User: The target is Colicin D immunity protein domain-containing protein.

Target sequence: MNQEKVKRILLGQIREYLDGEITKEEYEAMAEPFYSQYCHLIIETSFYKIFSETIPDCCIINVDEPGNEIEKERDFRKILTETYIRLKEVL

Starting binder: MKEEIKELIKEIKELIKEVKELLKEFKKLVEKNPEMKGILRHIEQVLSNFNFDEDYEDLGEEDLKEVVLKNKAVIFEHEKLIKRLKKYIKRLKQ

Computed backbone of the complex, before any changes:
Amino acid sequence: MNQEKVKRILLGQIREYLDGEITKEEYEAMAEPFYSQYCHLIIETSFYKIFSETIPDCCIINVDEPGNEIEKERDFRKILTETYIRLKEVL
Amino acid sequence: MKEEIKELIKEIKELIKEVKELLKEFKKLVEKNPEMKGILRHIEQVLSNFNFDEDYEDLGEEDLKEVVLKNKAVIFEHEKLIKRLKKYIKRLKQ
């Protein structure tokens, strides 16, 4: 596992959600262990800064917190779409 | 490099102590606020996934560099977790 591969896998996981292949709950369950195991390989990059400031809090708020499921899905999708674009720009 | 790792481990241990104290308080609040059980489960899962190595004395230079990065990541993620726990504790005590 190397820095480039970690970045591509994290982007691919976001893409799977955005493409409707997995739910937001499945995304969180898959991505969190991978991020925890490998984020050190990207810690000194702009990619990590963008991802770490955005995705973990987004998951907590829109997957784990109670609330309106329609609003949570809309907000989760919006943030992941925006974050995906930002991450590709620093890849 | 070994001295840097020693200082990082010391900081990690202090952060883990604070997380455990906050988590104990958060668990009590979740008992009274069961809608927050999902958040508690998530936090406990994150903690179980961020482990650090204390055995570094026999490692080569490239392995020591990776230990430095792993320990820095553990620090960053525990600091974020502390902020989250404090926010939830404050919210639930209102």

All structures and binding outcomes here are computed, not measured.

Does M36Q/N49V/K72L favour binding or disfavour it?

Reply: It is predicted to disfavour it strongly, leaving no reliable pose. Valine cannot make the hydrogen bond from N49, in binder helix 2, to target E32. Binder M36 and K72 had little contact to lose, but no change is tested alone.

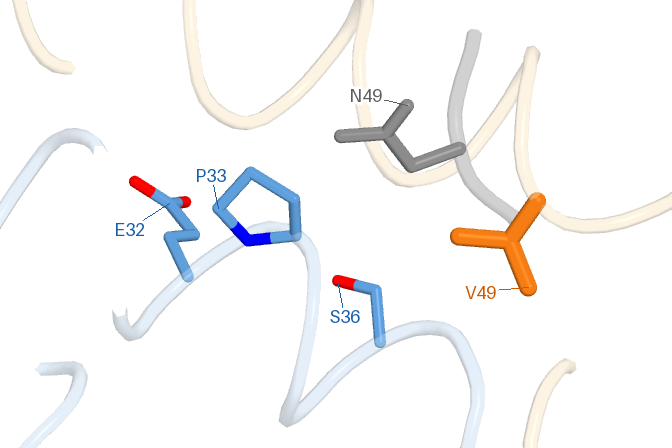
N49V near target E32, P33 and S36, with the old side chain gray, the new orange and target residues blue. Each close-up shows one of several predicted models, with close polar atoms joined by dashes; the discussion ignores those that don't recur across predictions.

User: Does Q45L/E66R/R91V sacrifice binding strength?

Reply: Yes, predicted strength plunges, and no dependable complex emerges. In binder helix 3, E66 hydrogen-bonded to target H40 and R91 paired with target E65. Reversing one charge and removing the other probably hurts; Q45 only grazed target E32.

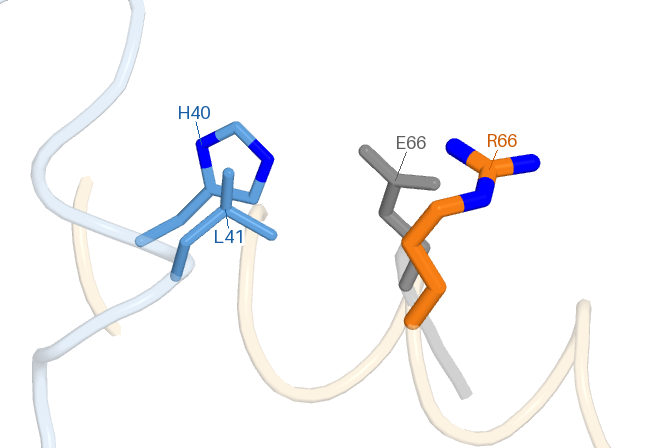
E66R near target H40 and L41.

User: Comment on whether V46N/E77I/R84N favours or disfavours binding.

Reply: It heavily disfavours modelled binding. Binder I77 cannot make glutamate's hydrogen bonds to target Y35 and Y48. N84 reduces a salt bridge with target D57 to a hydrogen bond, and N46 barely reaches target E32, where valine packed.

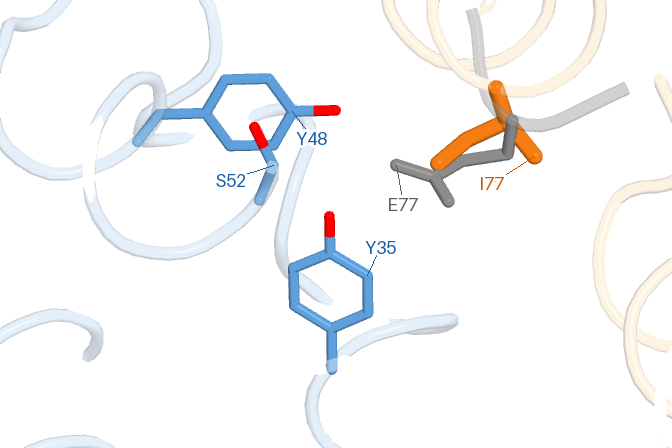
E77I near target Y35, Y48 and S52.

User: Is H42Y/V46N/F50T tolerated without loss of affinity?

Reply: No, expected affinity falls sharply, with no credible pose. Binder H42, in helix 2, hydrogen-bonded to target E28 and D64, while loop residue F50 covered target Y35, S36 and C39. Tyrosine may crowd the first site and threonine underfill the second.

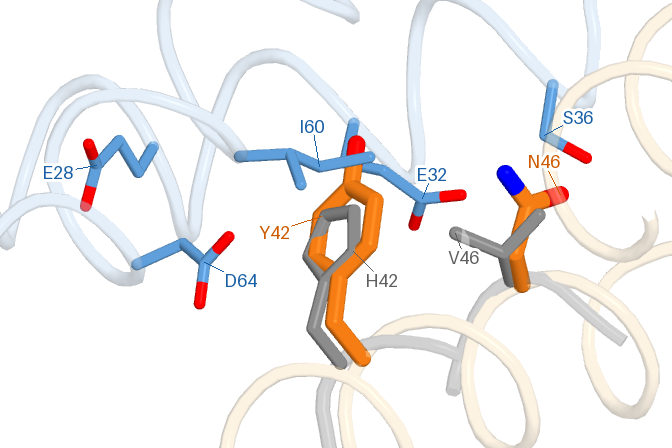
H42Y/V46N near target E28, E32, S36, I60 and D64.

User: Should I expect E66D/F76S/R91K to leave binding intact, or change it?

Reply: Expect a change for the better, making this the working design. In binder helix 3, S76 gives up phenylalanine's packing on target I43 but adds a hydrogen bond to target Y48, a plausible source of the gain. D66 and K91 keep their links to target H40 and E65.

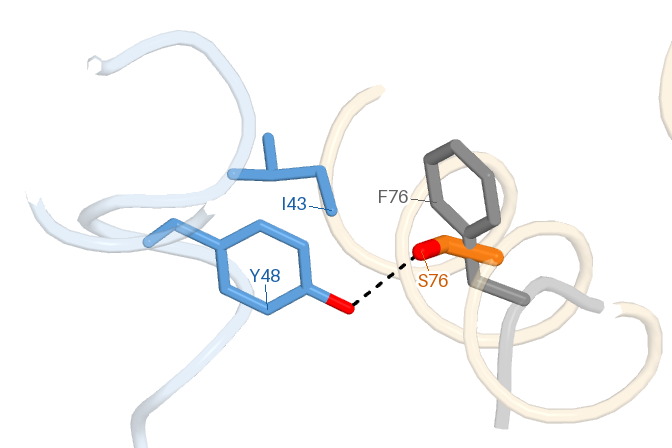
F76S near target I43 and Y48.

User: Does K80D/R84F favour binding or disfavour it?

Reply: It greatly disfavours predicted binding, and the pose becomes uncertain. Binder K80 lay against target S52 and E53, and R84 paired with target D57. Replacing both positive charges, one with an acid, probably suits this acidic patch poorly.

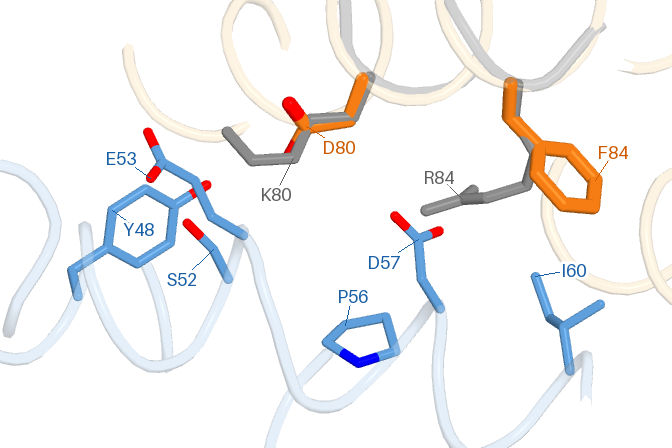
R84F/K80D laid onto the earlier pose, near target Y48, S52, E53, P56, D57 and I60.

User: Does H42F/F50H/F52P sacrifice binding strength?

Reply: Yes, computed strength declines. Binder H50 keeps target S36 but loses Y35 and C39, suggesting that phenylalanine's hydrophobic ring fits better. F42 packs on target I60 as histidine did, and binder position 52 still makes no lasting contact.

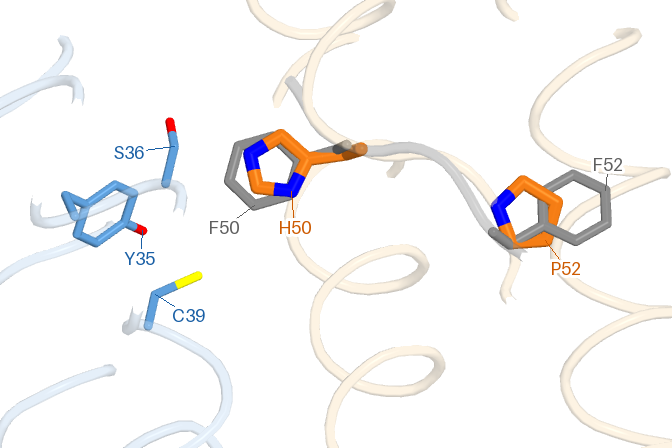
F50H/F52P near target Y35, S36 and C39.

User: Comment on whether I39Y/S76V favours or disfavours binding.

Reply: It strongly disfavours binding in the prediction. In binder helix 2, I39 nestled against target I60, D64 and E65; tyrosine, perhaps too bulky, only brushes target I60 and I61. V76 gains packing on target I43 but loses the hydrogen bond to target Y48.

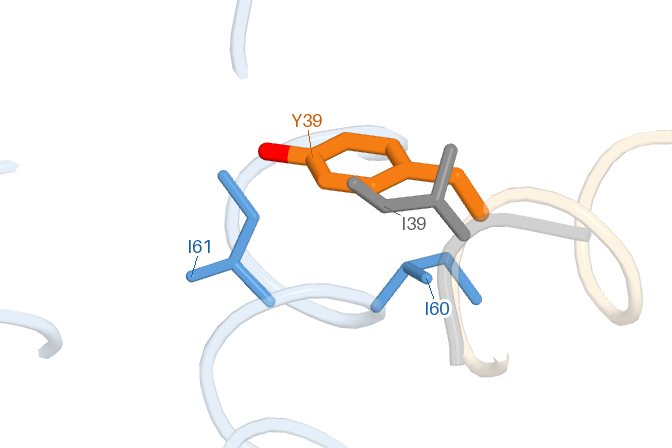
I39Y near target I60 and I61, with the old binder laid onto the new pose.

User: Is F50Y/E77D tolerated without loss of affinity?

Reply: No, predicted affinity drops steeply, without a trustworthy pose. Both changes look conservative, but binder D77 may be too short to reach target Y35 and Y48, and Y50's hydroxyl may not fit beside target C39.

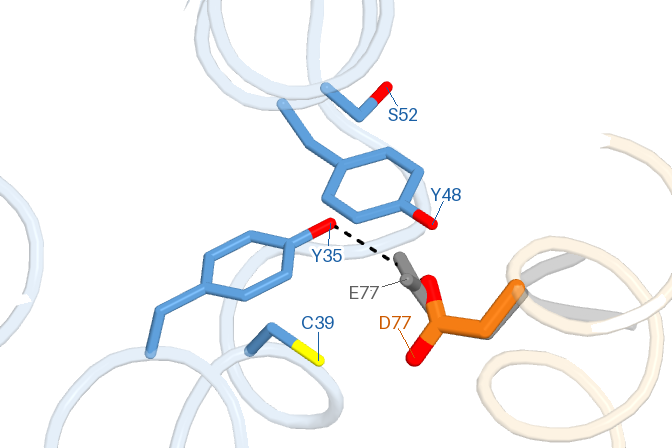
E77D near target Y35, C39, Y48 and S52.

User: Should I expect E35H/R41H/S76F to leave binding intact, or change it?

Reply: Expect it to become much worse. Binder F76 packs on target Y48 without serine's hydrogen bond, and loop residue H35 loses glutamate's contact with target P66. Binder position 41 stays off the interface.

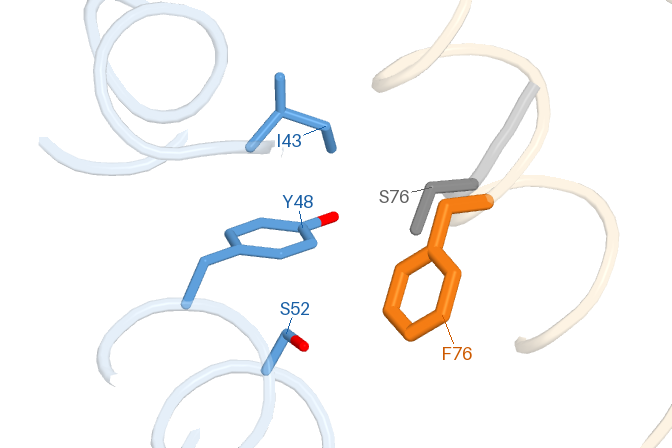
S76F near target I43, Y48 and S52.

User: Does F50A/L69V/A73D favour binding or disfavour it?

Reply: It severely disfavours modelled binding, with no convincing placement. Alanine removes binder F50's ring. In helix 3, valine shortens the side chain resting on target H40 and I43, and aspartate puts a charge where A73 packed on H40. All could erode hydrophobic contact.

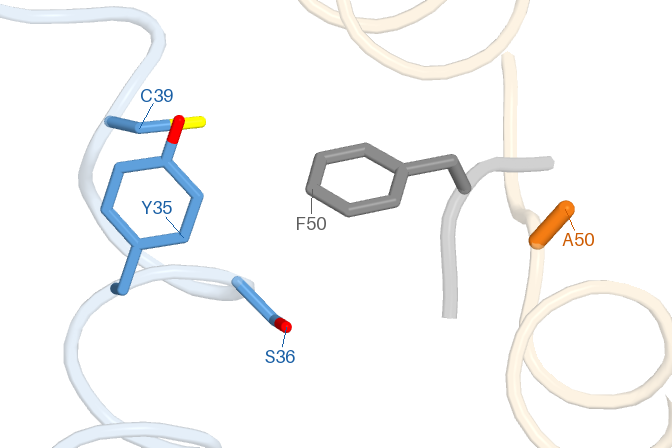
F50A laid onto the earlier pose, near target Y35, S36 and C39.

User: Does V74I/S76D sacrifice binding strength?

Reply: Yes, a great deal, by prediction. The contacts do not explain it: binder D76 still hydrogen-bonds to target Y48, and position 74 has no steady contact either way. Partly burying a charge might be the cost.

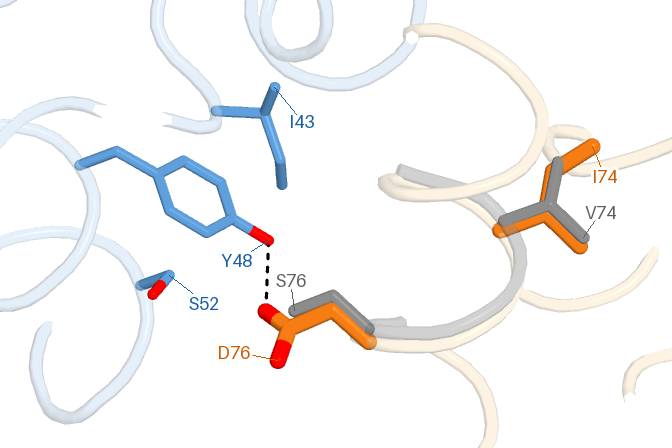
S76D/V74I near target I43, Y48 and S52.

User: Comment on whether R41H/R84Y favours or disfavours binding.

Reply: It disfavours predicted binding. Binder Y84 still packs on target I60 but turns the salt bridge with target D57 into a hydrogen bond. With H41 off the interface, the lost charge is the likelier cause.

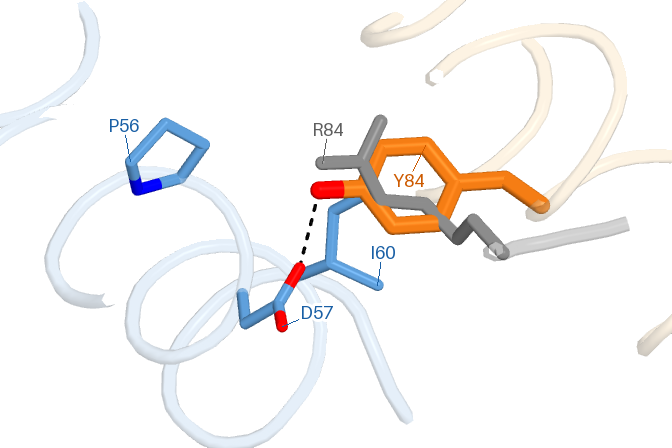
R84Y near target P56, D57 and I60.

User: Is M36Y/Q45R/K80L tolerated without loss of affinity?

Reply: Yes, and computed affinity even improves, so this becomes the working design. Binder loop residue Y36 reaches target P66, which methionine did not steadily touch. R45, in helix 2, turns a glancing contact with target E32 into a salt bridge. L80 still packs on target S52, so a positive charge seems dispensable there.

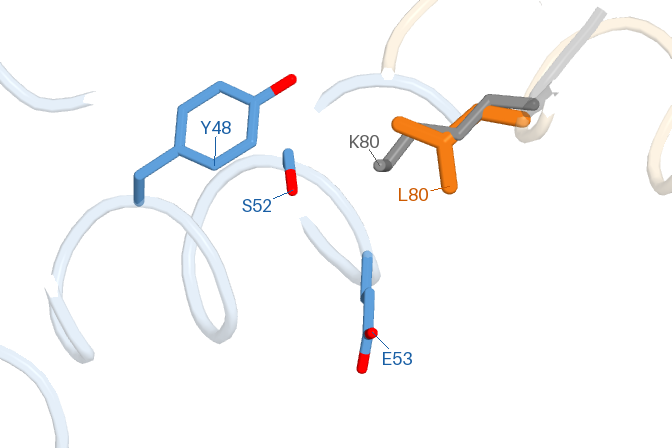
K80L near target Y48, S52 and E53.

User: Should I expect R45K/K70Q/A73L to leave binding intact, or change it?

Reply: Expect a large change for the worse. Binder K45 keeps the salt bridge to target E32 but loses its packing, while Q70 still touches target H40. L73 adds contact with target C39 and Y48, yet binder N49 and D66 lose hydrogen bonds, so leucine may be wedging the surfaces apart.

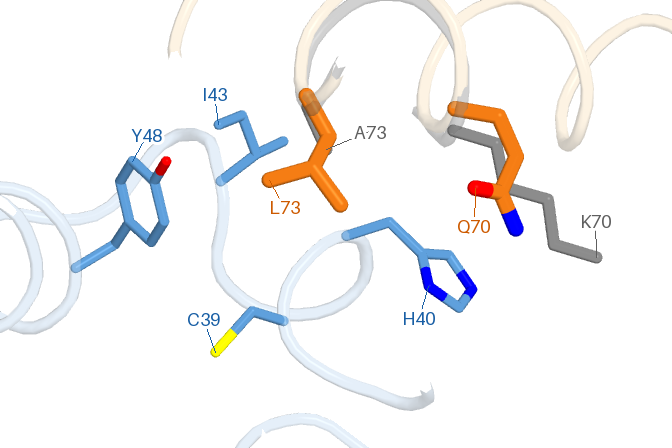
A73L/K70Q near target C39, H40, I43 and Y48.

User: Does I39V/Y88R favour binding or disfavour it?

Reply: It favours predicted binding and becomes the working design. In binder helix 3, Y88 hydrogen-bonded to target E65; arginine forms salt bridges to target D57 and E65 while still packing on I60, which probably helps. V39 keeps isoleucine's contacts, and binder H42 regains hydrogen bonds to target E28 and D64.

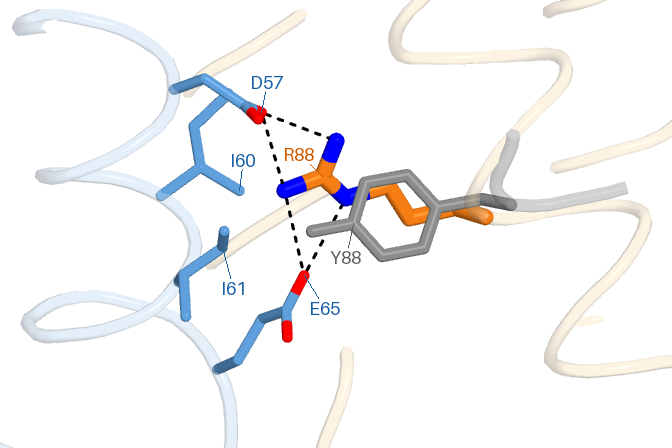
Y88R near target D57, I60, I61 and E65.

User: Does K70L/R84Y/K87E sacrifice binding strength?

Reply: Yes, modelled strength falls heavily. Binder E87 loses lysine's salt bridge to target D57, and R88 loses its own, consistent with a new acid disturbing the charge pairing. Y84 shifts from target S52 and D57 to I60 and E65, while L70 scarcely touches target H40.

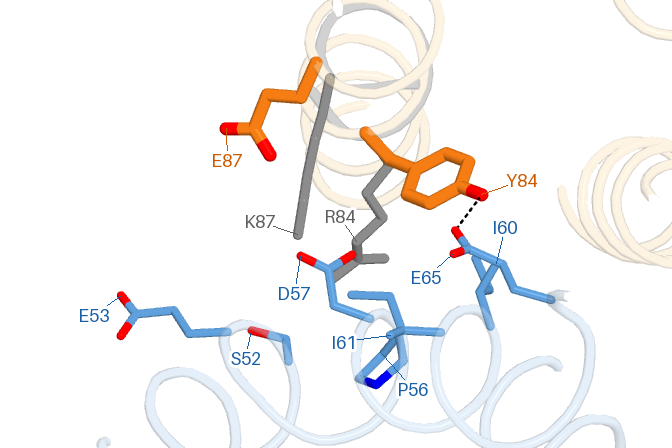
R84Y/K87E near target S52, E53, P56, D57, I60, I61 and E65.

User: Which design is best overall, and what does this target want?

Reply: The best carries E66D/F76S/R91K, M36Y/Q45R/K80L and I39V/Y88R. It is predicted to bind far better than the starting binder, with a confidently modelled interface.

Final sequence: MKEEIKELIKEIKELIKEVKELLKEFKKLVEKNPEYKGVLRHIERVLSNFNFDEDYEDLGEEDLKDVVLKNKAVISEHELLIKRLKKRIKKLKQ

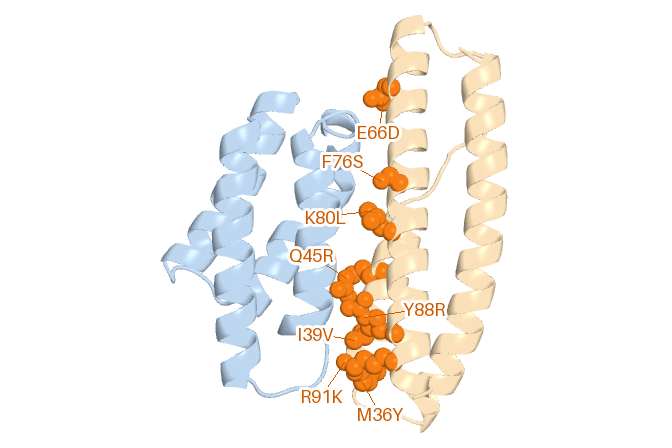
The final complex, target pale blue and binder pale orange, with changed side chains as orange spheres.

Since changes always came in groups, single-position preferences are inferences. The predictions favour positive binder side chains facing the target's acids: R45 at E32, and R84, K87, R88 and K91 around D57 and E65. They favour hydrogen bonds from binder H42 to target E28 and D64, N49 to target S36, E77 to target Y35 and Y48, and a small, neutral S76 to target Y48.

For packing, they favour binder F50 on target S36 and C39, L69 and a small A73 on target H40 and I43, L80 on target S52, a compact V39 on target I60, and Y36 on target P66.

They argue against acids at binder positions 73, 76, 80 and 87, extra bulk at 39, 73 and 76, shortening E77, and replacing F50 or R84.